# Designing an antibody against a bacterial 3-keto-disaccharide hydrolase domain-containing protein

Target (residues unprefixed): MKKCTQVLCLLLALLPLAVRSQSNGWISLFNGKSLEGWQVGENASSFSVENGTIKVAGPRAHLFYVGPVGEHSFKNFEFKAQVMTTPGSNSGIYFHTQYQPDGWPSYGYEVQVNNSHTDWRRTGSLYAVDDVKEVYVKDNEWYTEHIIVRGKHVTIKINDKTVVDFTEPDAVGSSDAKRKISRGTFALQGHDPKSVVYFKDIYVKPLAD

Starting antibody Fv (heavy chain H:, light chain L:, each numbered sequentially): VH: EVKLLESGPGLVQPSQTLSLTCTVSGFSVSNYEISWVRQPPGKGLEWIAAINVVGKKTYNSALKSRLSINRDTSKSQVFLKMNSLQTEDTAIYFCTRDEHKQGIVYWGPGTMVTVSS VL: DIQMTQSPPSLSASLGDKVTITCQASQDISGSLAWYQQKPGKAPRQLIRYVSTLDLGTPSRFSGSGSGRDFSFSISNVASEDIASYYCLQLYPLPTFGAGTKLEIK

In silico complex, binder last:
């Protein structure tokens, strides 16, 4: 009884850390099985878990990280995810945002996911701030979207190629802007019913302040 | 309620500088791209300048040597200046707001500028 | 810069007709195109975004289609309130309008 209870307690104490850790400071934000730690604003049916991926398909919706890693508040960080778009699809990854029950997230910046949608702002754009016109990856193929925020600097890499290297002007940070570098959480975007996008292997690496 | 309101001099002479102000209410100018569009009497629409959420400026290629767009986010204002006015610059000038992911949806009522000697 | 060729410059229609307006871009604009209605003495109103997506409050008799460089805007069942000028706007930088189409009811 006592020996079995002690072994069980030690095993239970280790399991959460093993599931949420990856080597060299990367921490998993997605367990591959459920949306645990994530909260949908509107149109919850647009997000589901399918074969170890988050699938987004349906009306506009945003899936916010609200889990315990970093207390879902990140200032300096690296973030990466594997992403796959179907033809004509639009999506995005927000950072320095916060939970919002409806609409497009008002806080933070959006890193675009768009390889063939009718919006000209392509994958890796810092949306409407420092946009990418070129398409670096194909629909129906997995790619890595990598976001690095340190100080006032945002670097975005698509399959290890730097496509955005942005420094926020001081005037933005001192203003009442909601779309600025600050601190906050991540969100995944469901853009419209014709857009179908998949996410997997979602990690954050918090960086020192 | 989202509102944009243009104000300007009405009548100006050729070679002078046009100064227009767009005063906004119901939103922060820090959070939206603001554009200017003009329309000469009886003619079509012409996009002329924009200032984005981080203060990056873009200009119509044909007009850019004469244009300056600026903003004062604390006063909820966006400014357009146009140097070396010509009679062909006679137009209604509209201030517009780009709606995130939805296009240019909000327009002011416009202000008429007449360039005449 | 991207040129937008809009046709026709004017249209005359009877109530209940279907009318079609076209815009052709000087290069591929990836479908970054919107349609505007402007009634006399008023600011323009966006009716359609992303080629074919109706804005909130746009009647379903309005439609848009096209891809690449070639785009169309249609009004089915034309009504008296549709008397206006219509413009395409391409949003691939730098933004440019078509020259406009004036719709009249005969």
């Amino acid at each position: 009884m006592k020996k079995c209870t002690q072994v069980l307690c030690l095993l239970l104490a280790l399991l959460p850390l093993a599931v949420r850790s990856q080597s060299n400071g990367w921490i998993s934000l997605f367990n591959g099985k459920s949306l645990e730690g994530w909260q949908v604003g509107e149109n919850a049916s647009s997000f589901s878990v399918e074969n170890g991926t988050i699938k987004v398909a349906g009306p506009r919706a945003h899936l916010f990280y609200v889990g315990p890693v970093g207390e879902h508040s990140f200032k300096n960080f690296e973030f990466k995810a594997q992403v796959m778009t179907t033809p004509g699809s639009n999506s995005g990854i927000y950072f320095h945002t916060q939970y919002q029950p409806d609409g497009w997230p008002s806080y933070g910046y959006e890193v675009q996911v768009n390889n063939s949608h009718t919006d000209w702002r392509r994958t890796g754009s810092l949306y409407a701030v420092d946009d990418v016109k070129e398409v670096y990856v194909k629909d129906n193929e997995w790619y890595t979207e990598h976001i690095i925020v340190r100080g006032k600097h945002v670097t975005i890499k698509i399959n290890d190629k730097t496509v955005v290297d942005f420094t926020e002007p001081d005037a933005v940070g001192s203003s009442d802007a909601k779309r600025k570098i600050s601190r906050g959480t991540f969100a995944l975007q469901g853009h419209d019913p014709k857009s179908v996008v998949y996410f997997k292997d979602i990690y954050v690496k918090p960086l020192a302040d | 309620e989202v509102k944009l309101l243009e104000s300007g001099p009405g009548l100006v002479q050729p070679s002078q500088t046009l100064s227009l102000t767009c005063t906004v209410s119901g939103f922060s100018v820090s959070n939206y791209e603001i554009s200017w569009v003009r329309q000469p009497p009886g003619k079509g629409l012409e996009w002329i300048a924009a200032i984005n959420v981080v203060g990056k400026k873009t200009y119509n290629s044909a007009l850019k040597s004469r244009l300056s767009i600026n903003r004062d986010t604390s006063k909820s204002q966006v400014f357009l200046k146009m140097n070396s006015l010509q009679t062909e610059d006679t137009a209604i000038y509209f201030c517009t707001r780009d709606e995130h992911k939805q296009g240019i949806v909000y327009w002011g009522p416009g202000t008429m500028v007449t360039v005449s000697s | 810069d991207i040129q937008m060729t809009q046709s026709p410059p004017s249209l005359s229609a009877s109530l209940g007709d279907k009318v079609t307006i076209t815009c052709q871009a000087s290069q591929d604009i990836s479908g970054s195109l919107a349609w505007y209605q402007q009634k006399p003495g008023k600011a323009p109103r966006q009716l359609i975004r992303y080629v074919s997506t109706l804005d909130l409050g746009t009647p379903s008799r309005f439609s848009g289609s096209g891809s690449g460089r070639d785009f169309s805007f249609s009004i089915s069942n034309v009504a008296s309130e549709d008397i206006a000028s219509y413009y395409c706007l391409q949003l691939y930088p730098l933004p440019t309008f078509g020259a406009g189409t004036k719709l009249e009811i005969k």

All structures here are models, and the effects on binding are estimates that no experiment has tested.

## Round 1

What happens when two serines become nonpolar, through H:S30A in CDR-H1 and L:S30V in CDR-L1? The predicted effect is positive, and this becomes the running best. H:A30 gives up a hydrogen bond to D176 but stays against A177, while neighboring H:N31 picks up the D176 backbone. L:V30 trades a hydrogen bond to R122 for packing against T118. Small nonpolar groups may suit these target loops, though neither substitution can be credited alone.

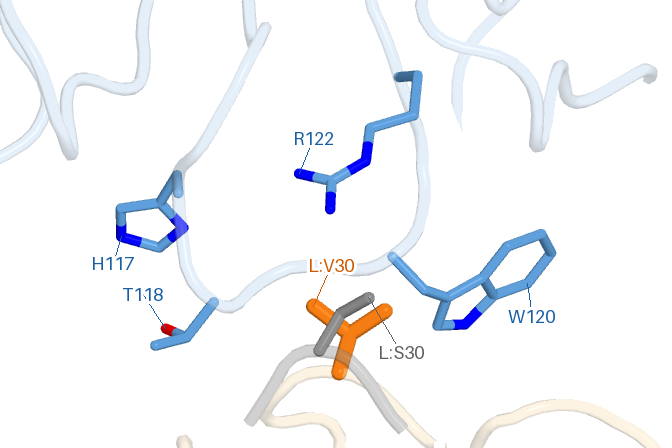
L:S30V near H117, T118, W120 and R122, with the old side chain gray, the new one orange and target residues blue. These views use one predicted model apiece and draw its polar contacts as dashes; the discussion ignores those that don't recur across predictions.

## Round 2

How does H:N52S in CDR-H2 fare with L:Y92H in CDR-L3? The pair ranks far lower than the running best. H:N52 only grazes A128 and V129 here, and serine still grazes A128. L:Y92 lies against both W120 and K133, whereas histidine keeps only W120. The smaller ring may cover this patch less well, and nearby CDR-L1 also loses contacts with T118.

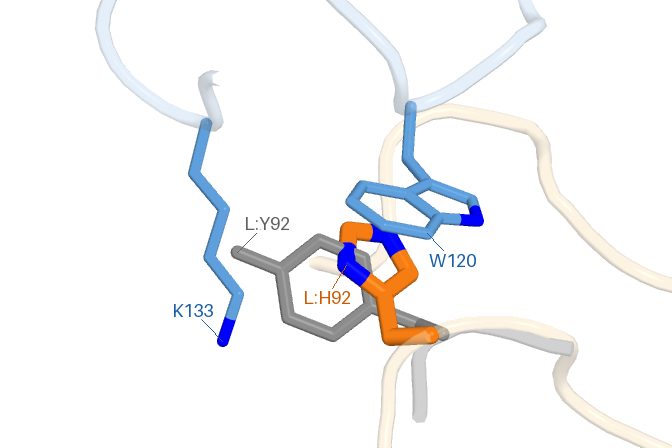
L:Y92H beside W120 and K133.

## Round 3

Suppose L:V30S restores the serine while L:P93E puts a charge in CDR-L3? The calculation disfavors this. Glutamate forms a salt bridge with K133 but gives up proline's packing against W120 and K133. Serine merely brushes T118, and L:G31 loses its backbone hydrogen bond to that residue. The new ion pair apparently cannot make up for these losses.

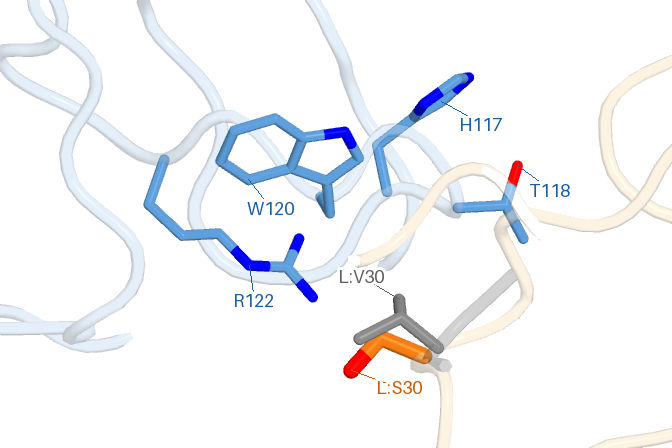
L:V30S with H117, T118, W120 and R122.

## Round 4

What about two positive charges, H:N31K and L:Y92R? The predicted effect is strongly negative. Asparagine had hydrogen-bonded to the backbone of D176 and K178, and tyrosine had rested against W120 and K133. The variant cannot be placed reliably, so its contacts are unknown. Each new charge would face a target lysine, making repulsion one possible explanation.

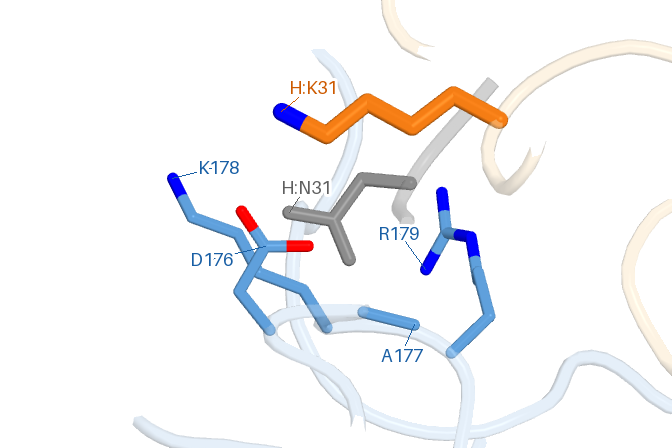
H:N31K alongside D176, A177, K178 and R179.

## Round 5

Where do L:Y92D and L:P93F together leave the design? Far below the running best in the ranking. Aspartate still meets W120 but loses K133, despite its opposite charge. Phenylalanine loses proline's contact with W120 and scarcely reaches K133. The original tyrosine and proline probably supply a shape that neither charge nor bulk readily replaces.

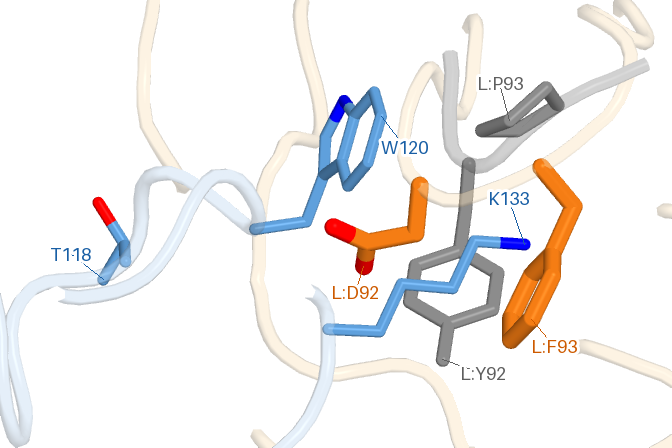
L:Y92D and L:P93F with T118, W120 and K133.

## Round 6

What follows from L:V51A in CDR-L2 and L:L91E in CDR-L3? The calculation favors the pair, and both are carried forward. Position L:51 has no lasting target contact either way, and L:91 keeps its backbone hydrogen bond to W120. The gains appear in CDR-H3: H:H100 meets E110, H:K101 bonds to the S91 backbone, and H:Q102 meets W104. The effect may be indirect, since the substituted residues' own contacts do not explain it.

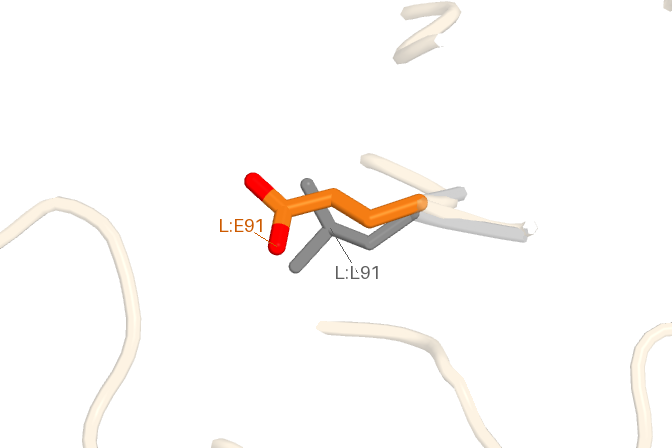
L:L91E, with no target residue close enough to be drawn.

## Round 7

How does CDR-L1 respond to L:G31D and L:S32W? This design ranks much lower. Glycine had made a backbone hydrogen bond with T118, and serine had lightly touched T118 and W120. The model gives no dependable binding arrangement for the variant. Larger side chains may crowd a place where the two backbones approach closely.

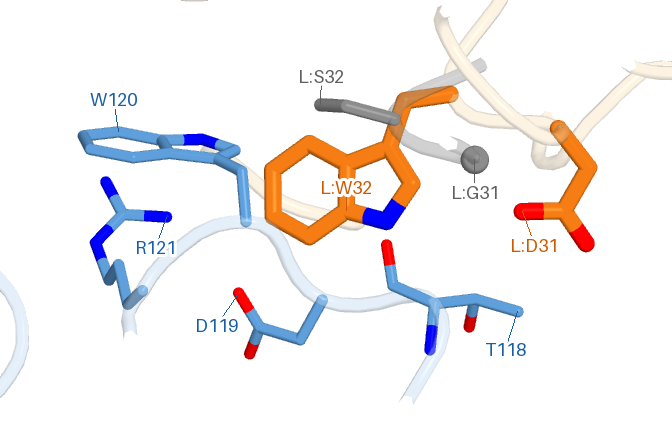
L:G31D and L:S32W near T118, D119, W120 and R121.

## Round 8

What do H:S28D in CDR-H1 and H:V54G in CDR-H2 do? They are strongly disfavored by the calculation. Aspartate exchanges serine's contact with D176 for a hydrogen bond to the A177 backbone. Valine had nestled among Y109, V129, P169 and V172, while glycine only skims V129 and P169. Emptying this hydrophobic patch is a likely cost, though an acid near D176 could also contribute.

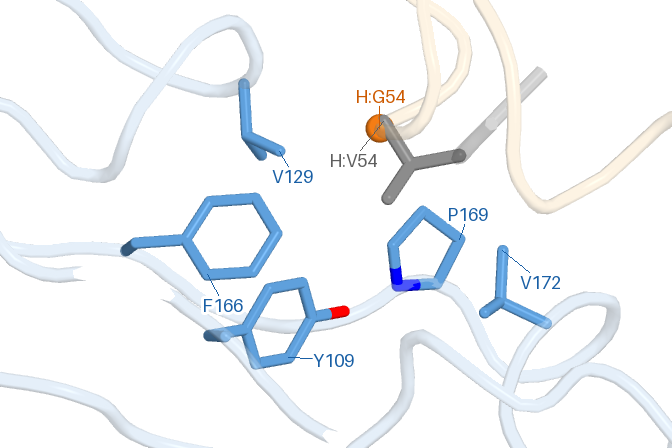
H:V54G with Y109, V129, F166, P169 and V172.

## Round 9

What comes of H:D98T and H:Q102E, both in CDR-H3? The design ranks higher and becomes the running best. Neither residue at H:98 holds a steady target contact. At H:102, glutamate keeps glutamine's packing against W104, adds a hydrogen bond to it, and forms a salt bridge with R60. L:V30 and L:S32 also settle against W120. Charge pairing is a plausible reason, although H:D98T may contribute indirectly.

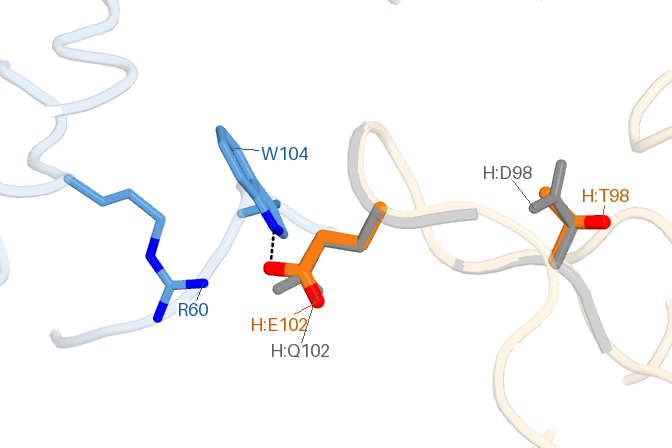
H:Q102E and H:D98T with R60 and W104.

## Round 10

Consider two aromatics, H:K101W in CDR-H3 and L:V30Y: what results? The predicted effect is negative, and large. Lysine had paired with E110 and hydrogen-bonded to N90, Q112, Q189 and the S91 backbone. Tryptophan keeps packing against W104, E110 and Y127 but makes none of those bonds, and the H:E102 salt bridge disappears too. Tyrosine loses valine's hold on T118 and W120. Losing the lysine's polar network probably matters most.

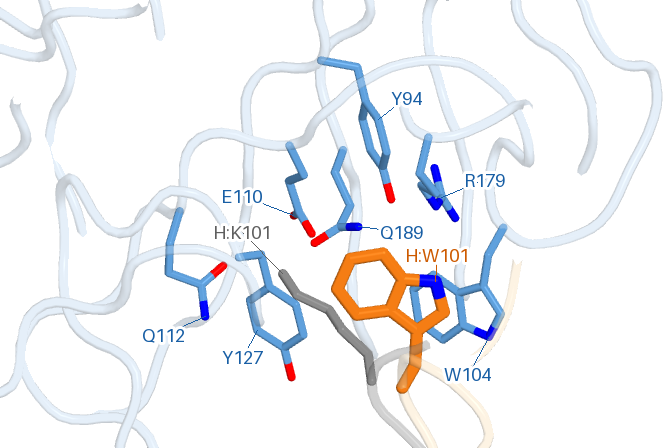
H:K101W among Y94, W104, E110, Q112, Y127, R179 and Q189.

## Round 11

How do H:N52Y and, in CDR-L2, L:Y50D compare with the running best? They rank lower. At H:52, tyrosine loses asparagine's hydrogen bond to the A128 backbone. At L:50, aspartate gives up the ring's packing against H117, D119 and H191, leaving only a glancing contact with T118. An acid may be unwelcome near D119, and H:K101 also loses some of its contacts.

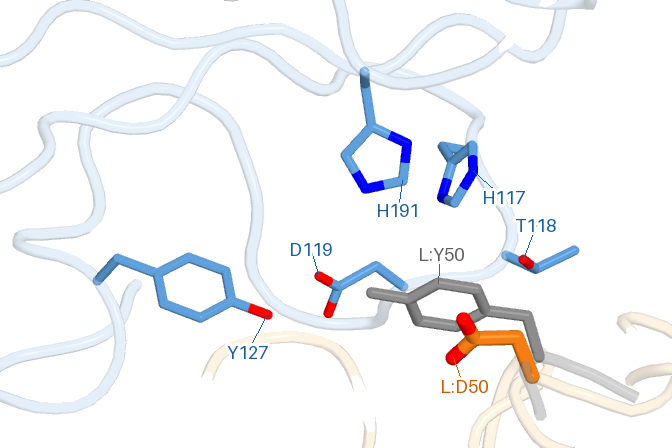
L:Y50D with H117, T118, D119, Y127 and H191.

## Round 12

What if H:K101L is combined with L:V30Q? The calculation disfavors this by a wide margin. Leucine lies against W104, Y127 and H191 but lacks lysine's salt bridge and hydrogen bonds. Glutamine swaps valine's packing for a hydrogen bond to R122. As with tryptophan, the inference is that hydrophobic contact at H:101 cannot replace a charged tip.

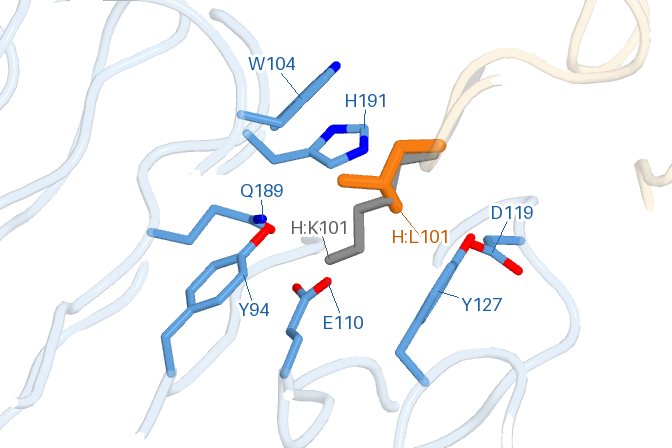
H:K101L among Y94, W104, E110, D119, Y127, Q189 and H191.

## Round 13

What does L:V30S do when paired with L:E91G? The ranking is essentially unchanged, so the running best stays. Serine replaces valine's packing with hydrogen bonds to R122 and the H117 backbone, while L:S32 gains bonds to the T118 and W120 backbones. Glycine at L:91 keeps the backbone bond to W120, which needs no side chain. Polar contacts seem able to stand in for packing here.

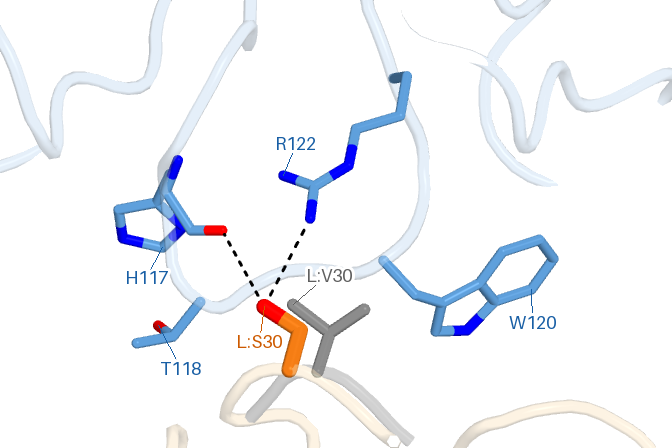
L:V30S beside H117, T118, W120 and R122.

## Round 14

And what of L:V30F with L:S32G? The predicted effect is about neutral, and neither is kept. Phenylalanine leaves T118 and W120 and just brushes R122. Glycine loses serine's packing against W120 but takes over the backbone bond to T118 from L:G31. This suggests that CDR-L1 can rearrange, and that valine at L:30 is not essential.

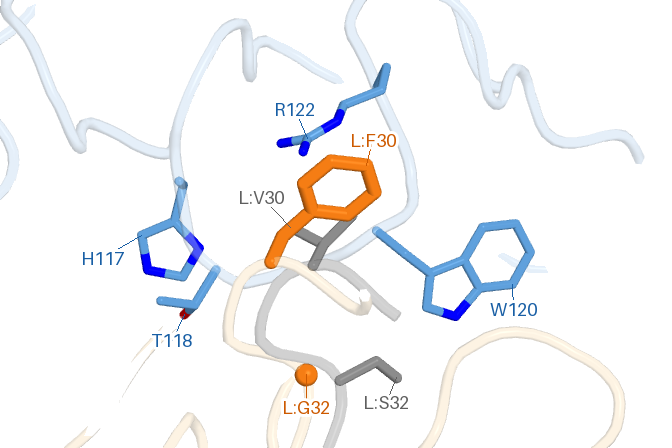
L:V30F and L:S32G with H117, T118, W120 and R122.

## The overall best design

The round 9 design is the best overall, ranking far higher than the start with a confidently modeled interface. It carries H:S30A, H:D98T, H:Q102E, L:S30V, L:V51A and L:L91E.

Final sequence: VH: EVKLLESGPGLVQPSQTLSLTCTVSGFSVANYEISWVRQPPGKGLEWIAAINVVGKKTYNSALKSRLSINRDTSKSQVFLKMNSLQTEDTAIYFCTRTEHKEGIVYWGPGTMVTVSS VL: DIQMTQSPPSLSASLGDKVTITCQASQDIVGSLAWYQQKPGKAPRQLIRYASTLDLGTPSRFSGSGSGRDFSFSISNVASEDIASYYCLQEYPLPTFGAGTKLEIK

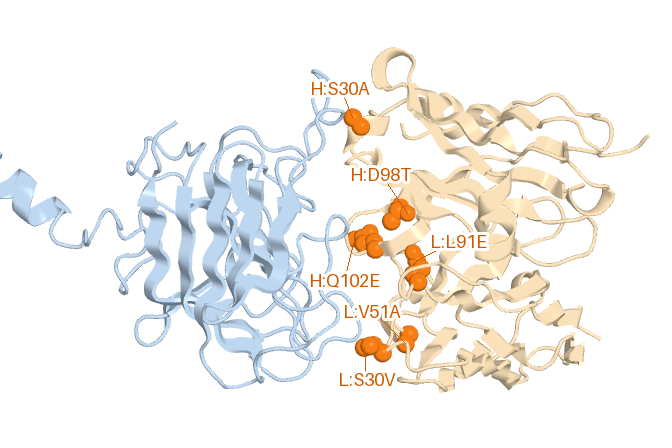
The whole final complex, with the target pale blue, the binder pale orange and side chains that differ from the start as orange spheres.

## What this target wants

Because substitutions came in pairs, preferences at single positions are inferences. In CDR-H3, the predictions favor lysine at H:101 for E110 and its polar neighbors, flanked by histidine at H:100 against Y94 and W104, and glutamate at H:102 for R60.

Around that center, they favor valine at H:54 for the hydrophobic patch at V129, and asparagines at H:31 and H:52 to bond with the target backbone. On the light chain, they favor tyrosine at L:50 against H117, D119 and H191, tyrosine and proline at L:92 and L:93 against W120, and small residues at L:31 and L:32. Positions L:30 and L:91 appear more tolerant.

The changes to avoid, by these calculations, are replacing H:K101 with a hydrophobic residue, removing the H:V54 side chain, crowding the T118 loop, and trading the light chain's packing rings for charges.